Student: The target is a DUF4242 domain-containing protein from Natrialbaceae: MSEPELEDFLILRDLDEPLSGETFEAAAEGSVDAVQDLKDEGVGIRWVKSDVRTQQDGAVVGTVCHFQAEDEDTLYKHADRAGLPVTRIDRHGKTLANE

The starting binder is a nanobody, numbered sequentially: QVQLVESGGGPVEAGGSLRLSCAASGRTESIFWMAWFRQAPGKEREFLSVLNVVFKYISIADSVKGRFTMSRDPAKITVYLQMNGLKPEDTAVYYCAADTRPPGRNRDRPEEYDDWGQGTQVTVSS

Folding the sequences together gives this model.
């Protein structure tokens, strides 16, 4: 049996107020657990990476997360379980890089 | 320990509104999750809504989305459940729950919460 084909998404998450890096990391542990929960239910989802957005002093203001998932609804389900905000979901296109 | 006290329940006519409050005290700085559940006679506790206190993210159960809204007092750990368009089937004891663990497991299950209030009765007449 083949696994369902996953699509690539970018998720913008804006926090209501800046958090220390330590507080953000502790609270964000829920994302890992939520991904595993969904996988255990047979839902196609994979967390590829997240880029953390910070102020000059290091306080976290949000993220840009790269996920692979069956659809957008899966990403909202993940966010609900992890307690994470979703500002916008876009499709992940190609990466442009200077190399 | 965290202590939770619900208030605001009572009798209401169908179509009416109520606002429930849950005030937290004790070690409130450790709270990650606050949630509302309800339990009708002879039924299991039903998830209604949950707040991630750190990220301020709120999730509402589909069964009450559009009628119930959860909110918080920014000055203290107090959460509210605004209930509009009440129906007789909303009659239940409404409970506030809290948990201090950050994991993002399925928060719609009562066993994921260590701290519970005594509950407040909501009775919706026809």

Tutor: Every structure and change in binding we discuss is a computed prediction, unconfirmed by measurement.

Student: Is the binder with leucine in place of Phe32 and glycine in place of Arg105 expected to gain or lose affinity?

Tutor: Neither, so the parent sequence stays. In CDR1, Phe32 rests against the target's Ala27, while leucine finds no steady contact. In CDR3, Arg105 only grazes the target's Asp37 and Arg81, and glycine is similarly detached, so there may be little to lose there.

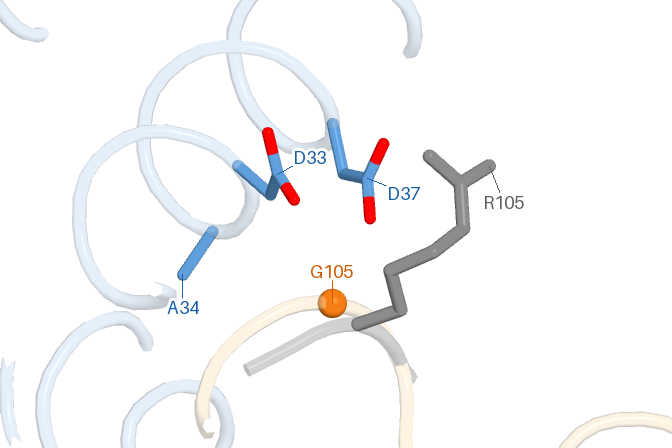
Glycine in place of Arg105 near the target's Asp33, Ala34 and Asp37, with the old side chain gray, the new orange and target residues blue. Here and below, any dashes link polar atoms that lie close in one sampled model; the discussion ignores those that don't recur across predictions.

Student: With leucine in place of Trp33 and serine in place of Arg105, does the modelled binder hold on any differently?

Tutor: Yes, it is predicted to hold better, and becomes the parent sequence. Leucine gives up tryptophan's packing on the target's Ala82 and Gly83. Serine, however, settles against the target's Asp33 and Ala34, hydrogen bonding to the Asp33 backbone and to Asp37. A small hydroxyl plausibly suits this acidic helix, though either mutation could be responsible.

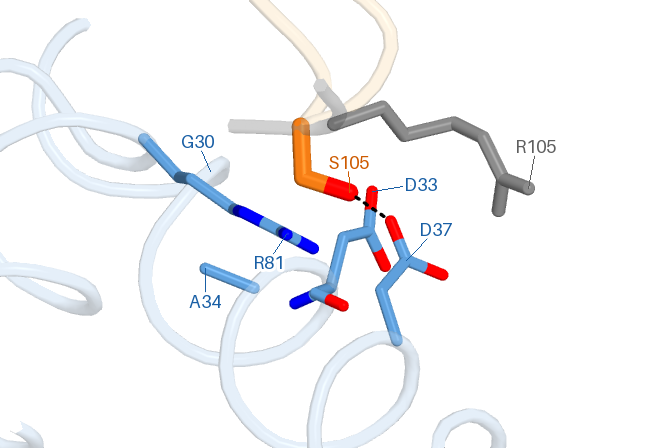
Serine in place of Arg105, with the target's Asp33, Ala34 and Asp37.

Student: Do arginine in place of Lys56 and glutamine in place of Pro103 sacrifice predicted strength?

Tutor: Yes, severely, and no reliable pose emerges. The parent's Lys56, in CDR2, forms a salt bridge with the target's Glu17. Its Pro103 touches the target's Ala27 and makes a backbone hydrogen bond with Gly30. Arginine keeps the charge, so I suspect its shape, or the loss of proline's rigidity.

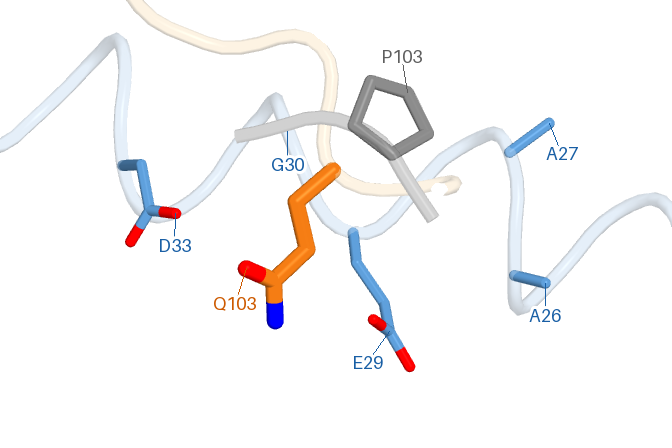
Glutamine in place of Pro103, with the target's Ala27 and Gly30.

Student: Are isoleucine in place of Phe55 and tyrosine in place of Lys56 expected to enhance or reduce affinity?

Tutor: Expected to reduce it greatly, leaving the pose uncertain. The binder's Phe55 nestles among the target's Leu15, Leu19, Phe24, Ala27, Ala28, Leu84 and Pro85. Isoleucine may fill that hydrophobic pocket poorly, and tyrosine lacks lysine's charge for the target's Glu17.

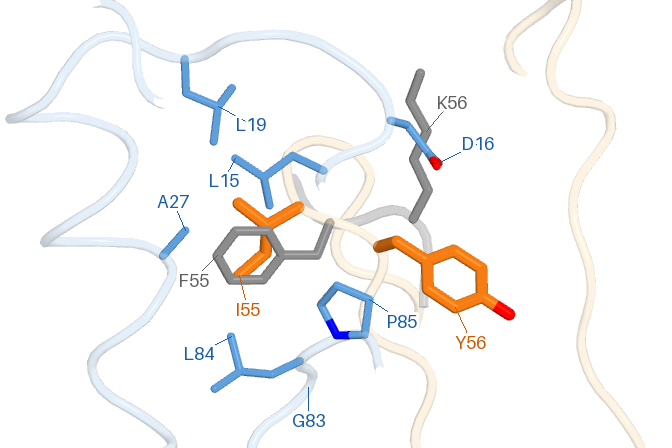
Isoleucine in place of Phe55 and tyrosine in place of Lys56, with the target's Leu15, Asp16, Leu19 and Leu84.

Student: If we put methionine in place of Phe55 and tyrosine in place of Ser105, does the predicted hold change?

Tutor: Yes, it loses much of its hold and has no dependable pose. Methionine is hydrophobic but lacks the flat ring that occupies the pocket. Tyrosine may also be too bulky where serine bonds to the target's Asp33 and Asp37.

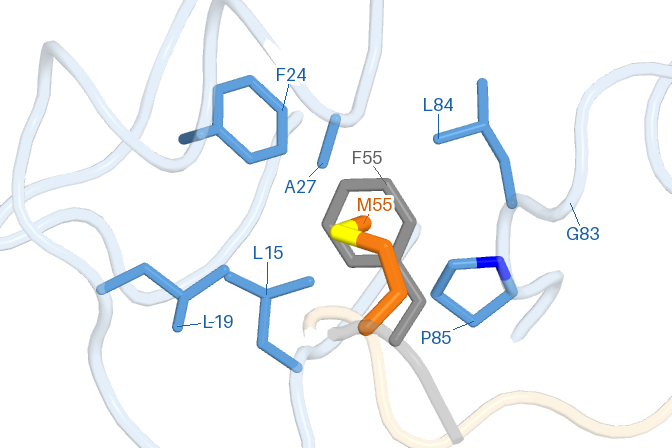
Methionine in place of Phe55, with the target's Leu15, Leu19, Phe24 and Leu84.

Student: Does leucine in place of Phe32, on its own, sacrifice predicted strength?

Tutor: Yes, strength drops. In this parent the ring lies on the target's Ala26 and Ala27, and the smaller leucine apparently cannot reach them consistently. The binder's Ser105 also slips off the target's Ala34.

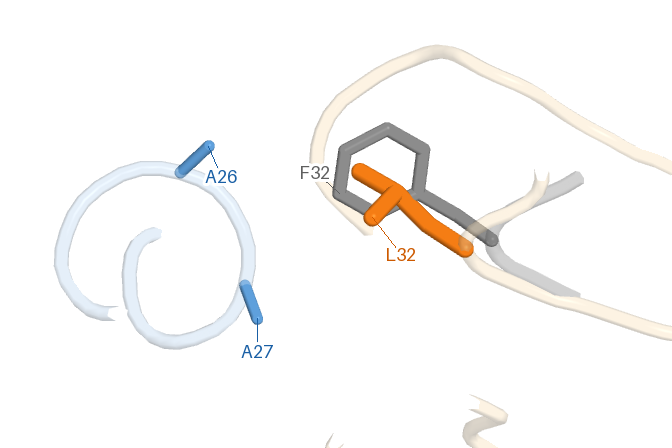
Leucine in place of Phe32, with the target's Ala26 and Ala27.

Student: What is expected of glutamine in place of Phe32 with arginine in place of Tyr57, higher affinity or lower?

Tutor: Lower. Polar glutamine loses the ring's contact with the target's alanines. In CDR2, Tyr57 hydrogen bonds to the target's Asp80 and packs there and on Gly83 and Leu84. Arginine lies along Gly83 and Pro85 instead, forming no salt bridge with Asp80. Their separate costs are unclear.

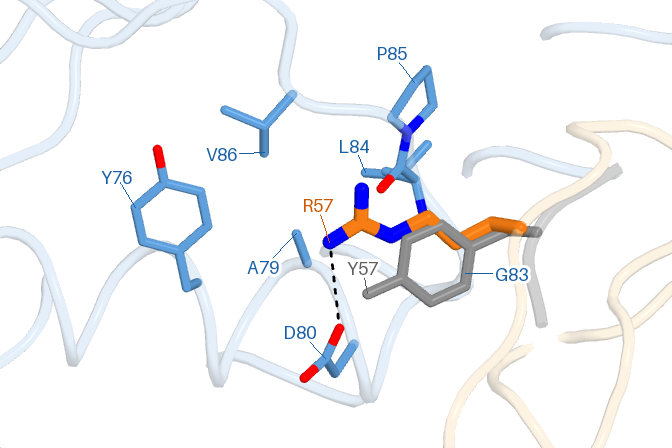
Arginine in place of Tyr57, with the target's Asp80, Gly83 and Pro85.

Student: Does the modelled grip differ with arginine in place of Ser59 and isoleucine in place of Pro103?

Tutor: Yes, it is far weaker, with no trustworthy pose. The parent's Ser59 hydrogen bonds to the target's Asp80, and arginine may be too long for that spot despite its complementary charge. Isoleucine could also reshape CDR3 where it meets the target's Ala27 and Gly30.

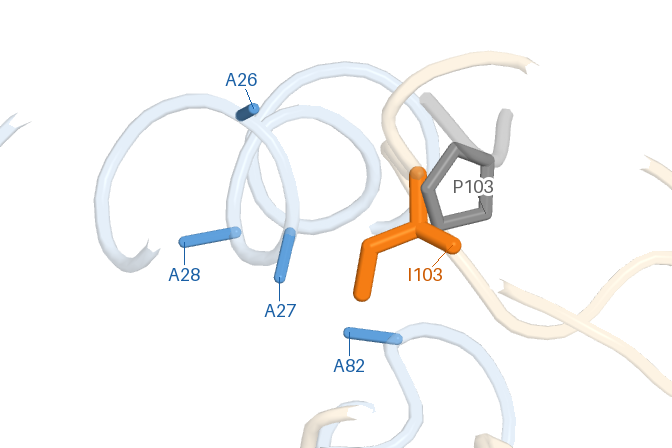
Isoleucine in place of Pro103, laid onto the parent's pose, with the target's Ala26, Ala27 and Ala82.

Student: Is predicted strength sacrificed by tyrosine in place of Val54 and glycine in place of Arg107?

Tutor: Yes, heavily, and the binder cannot be placed with confidence. Its Val54 fits against the target's Leu19 and Ala27, where tyrosine might be crowded. Glycine also removes the side chain of Arg107, a residue that hydrogen bonds to the target's Asp80 backbone.

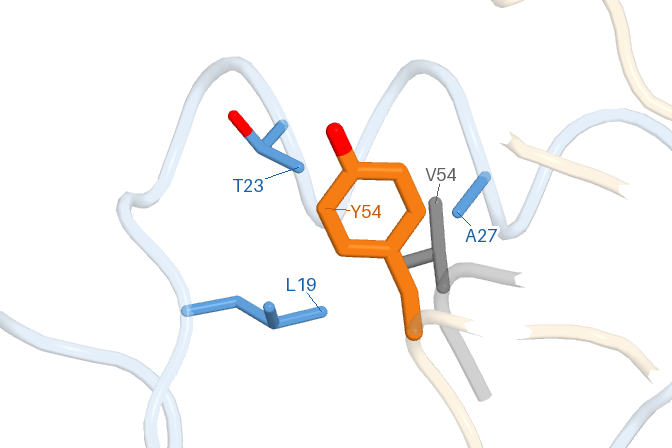
Tyrosine in place of Val54, with the target's Leu19, Thr23 and Ala27.

Student: Should we expect aspartate in place of Tyr57 and histidine in place of Ser59 to enhance or reduce affinity?

Tutor: To reduce it. Aspartate hardly reaches the target's Gly83 and Leu84, and its charge may be unwelcome near Asp80. Histidine touches that same Asp80 but does not reproduce serine's hydrogen bond.

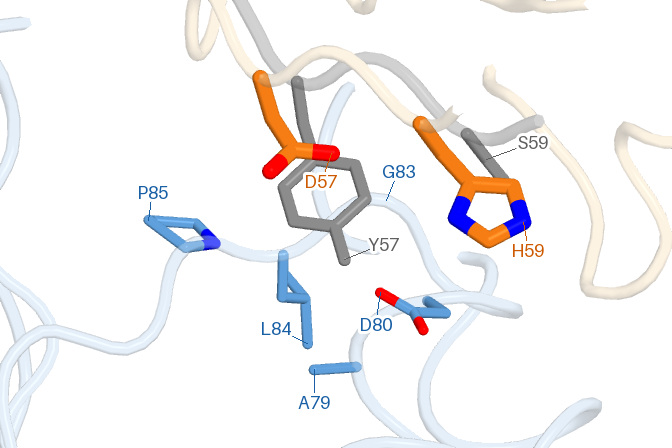
Aspartate in place of Tyr57 and histidine in place of Ser59, with the target's Asp80, Gly83 and Leu84.

Student: With tyrosine in place of Phe32 and alanine in place of Ser59, is the predicted hold any different?

Tutor: Yes, it loosens. Though aromatic, tyrosine does not stay on the target's Ala26 and Ala27. Alanine lacks the hydroxyl that bonds to the target's Asp80, so both positions lose their contacts.

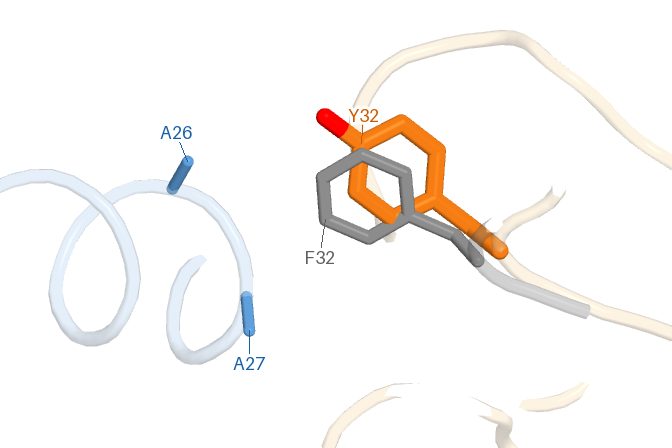
Tyrosine in place of Phe32, with the target's Ala26 and Ala27.

Student: Does methionine in place of Tyr57 sacrifice predicted strength?

Tutor: No, strength improves, and this candidate becomes the parent sequence. Methionine gives up the hydrogen bond to the target's Asp80 and packs on Gly83 and Pro85. A flexible, uncharged chain probably suits this nonpolar loop. Arginine reaches the same residues, but carries a charge and comes paired with another mutation.

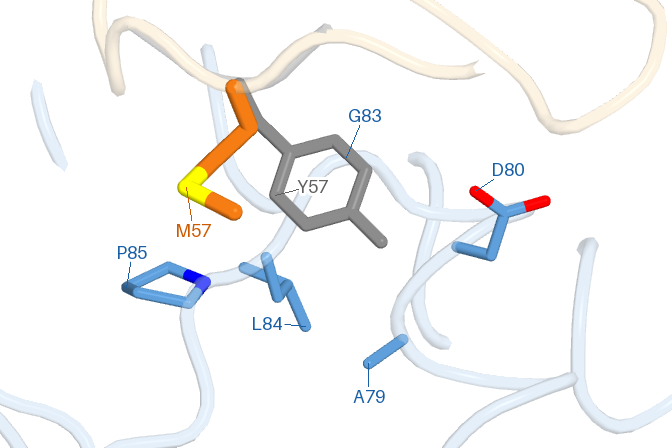
Methionine in place of Tyr57, with the target's Asp80, Gly83 and Pro85.

Student: Are leucine in place of Phe32 and glycine in place of Ser105 expected to raise or lower affinity?

Tutor: Expected to lower it. Leucine leaves the target's Ala26 and Ala27, and glycine loses serine's hydrogen bonds to the target's Asp33 and Asp37. The binder's Pro102 and Pro103 also lift off those alanines.

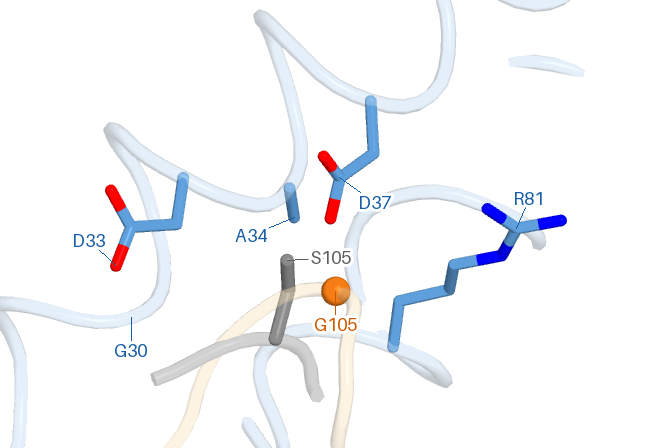
Glycine in place of Ser105, with the target's Asp33, Ala34 and Asp37.

Student: If this parent takes only leucine in place of Phe32, does its modelled hold change?

Tutor: Yes, it weakens. Leucine merely brushes the target's Ala26, whereas phenylalanine covers Ala26 and Ala27. The binder's Ser105 gains packing on the target's Asp37, apparently too little to compensate.

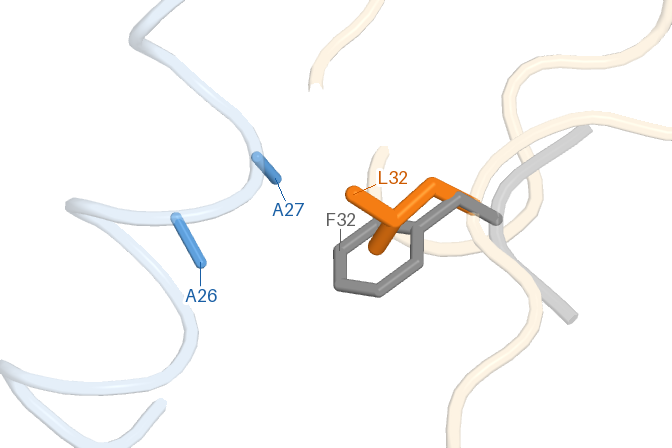
Leucine in place of Phe32, beside the target's Ala26 and Ala27.

Student: Do glutamine in place of Phe32 and phenylalanine in place of Pro102 cost predicted strength?

Tutor: Yes, they do. Glutamine has no lasting contact. Pro102 sits on the target's Ala26 and Glu29, but phenylalanine goes to Ala82 and Gly83. The binder's Pro103 loses its contacts, suggesting a rearranged CDR3, and its Lys56 loses a salt bridge that this parent makes with the target's Asp16.

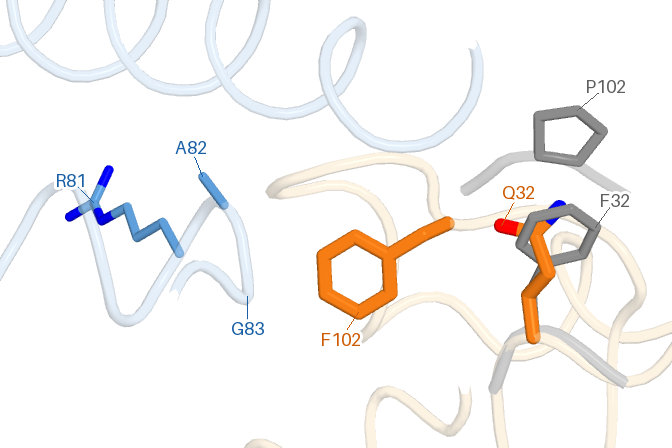
Phenylalanine in place of Pro102 and glutamine in place of Phe32, with the old binder laid onto the new pose and the target's Arg81, Ala82 and Gly83.

Student: Are methionine in place of Leu33 and glycine in place of Ser105 expected to be affinity-enhancing or affinity-reducing?

Tutor: Expected to be strongly reducing. Neither residue at binder position 33 steadily touches the target. Glycine forfeits serine's bonds to the target's Asp33 and Asp37, and the binder's Lys56 again loses the bridge to Asp16. The contacts don't fully explain so large a drop.

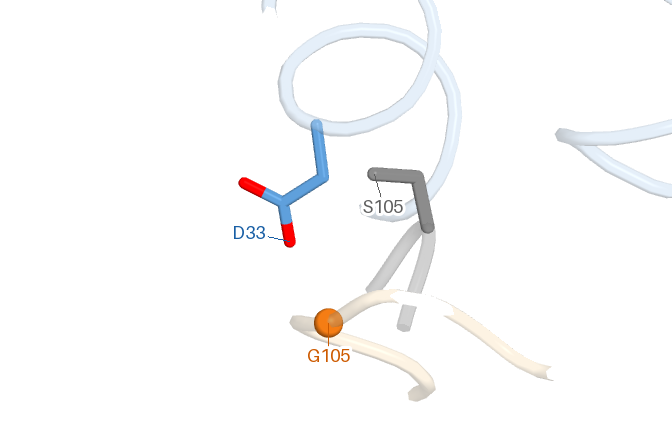
Glycine in place of Ser105, with the old binder laid onto the new pose and the target's Asp33.

Student: With leucine in place of Phe32 and methionine in place of Leu33, does the modelled binder hold on differently?

Tutor: Yes, it is predicted to hold far better, and becomes the parent sequence. Leucine touches only the target's Ala26, and methionine has no steady contact. Elsewhere, the binder's Asn52 gains hydrogen bonds to the target backbone at Ala27, Ala82 and Gly83, while its Pro103 leaves Ala27 and Gly30 for Ala82. Since this leucine alone is unfavorable, I infer that the pair helps indirectly, by repositioning the loops. Methionine is never tried alone.

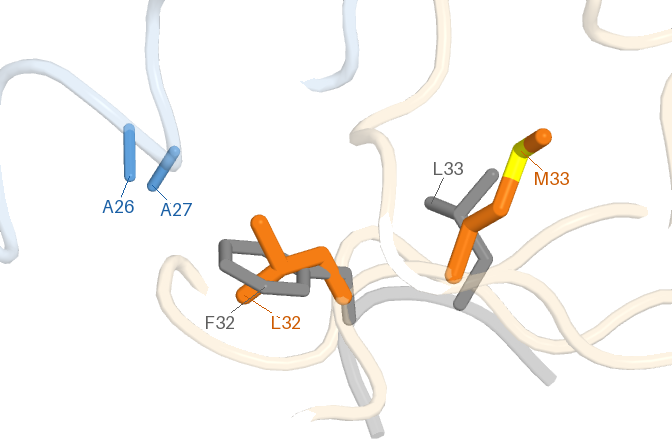
Leucine in place of Phe32 and methionine in place of Leu33, with the target's Ala26 and Ala27.

Student: Do glutamine in place of Asn52 and leucine in place of Pro103 sacrifice predicted strength?

Tutor: Yes, a great deal. Glutamine keeps the bond to the target's Ala27 but loses those to Ala82 and Gly83, perhaps because it is too long. Leucine drops proline's packing on Ala82, and the binder's Gly104 loses its backbone bond with the target's Arg81.

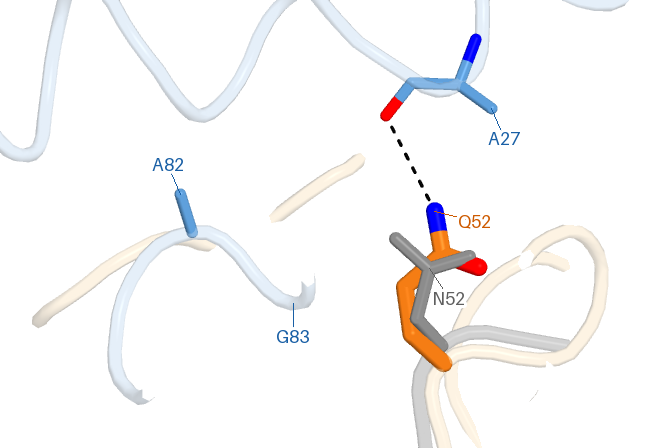
Glutamine in place of Asn52, with the target's Ala27, Ala82 and Gly83.

Student: Is valine in place of Pro103 expected to enhance or reduce affinity?

Tutor: Expected to reduce it sharply. Valine still packs on the target's Ala82, yet the binder's Asn52 loses its bond to the target's Ala27. Proline's value may lie in constraining the loop, which fits the poor predictions for every candidate replacing it.

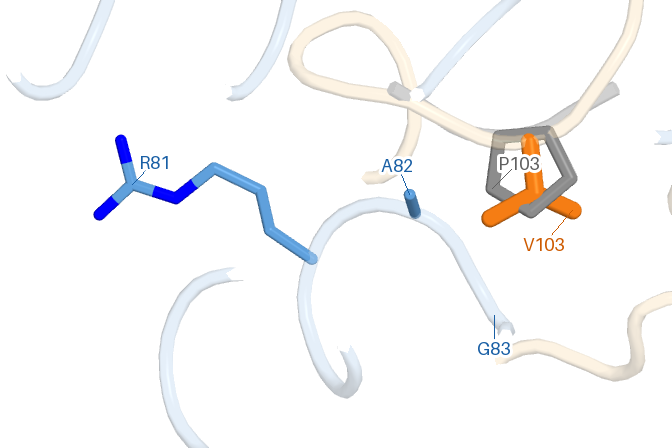
Valine in place of Pro103, with the target's Arg81, Ala82 and Gly83.

Student: Which design comes out best?

Tutor: The one carrying leucine in place of Phe32, methionine in place of both Trp33 and Tyr57, and serine in place of Arg105. It has a confident pose and is predicted to bind far better than the start: QVQLVESGGGPVEAGGSLRLSCAASGRTESILMMAWFRQAPGKEREFLSVLNVVFKMISIADSVKGRFTMSRDPAKITVYLQMNGLKPEDTAVYYCAADTRPPGSNRDRPEEYDDWGQGTQVTVSS

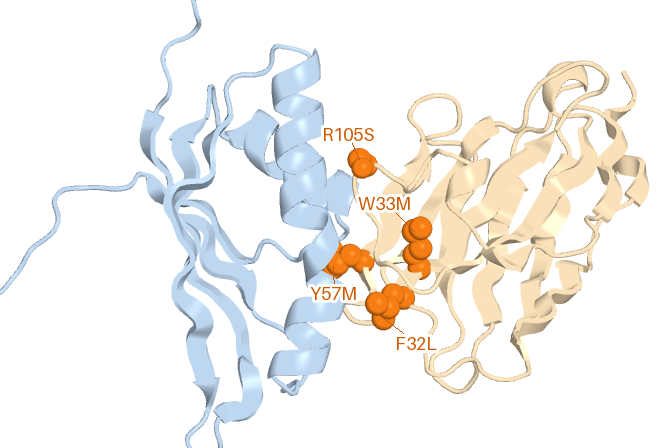
The final complex, with the target pale blue, the binder pale orange and side chains differing from the start as orange spheres.

Student: So what does this target want from a binder?

Tutor: The predictions favor a hydrophobic CDR2 core: Phe55 in the pocket, compact Val54 beside it, and Met57 along the target's Gly83, Leu84 and Pro85. Around that, they favor the binder's Asn52 bonding to target backbone, Lys56 pairing with the target's Asp16 and Glu17, and Ser59 and Arg107 engaging the target's Asp80. In CDR3 they favor prolines at 102 and 103 and a small serine at 105. In CDR1, they favor Leu32 only alongside Met33.

They disfavor replacing the binder's Pro103, and, less certainly because those mutations come in pairs, losing the ring at 55, lengthening 52, adding bulk at 54, 59 or 105, or putting a charge at 57.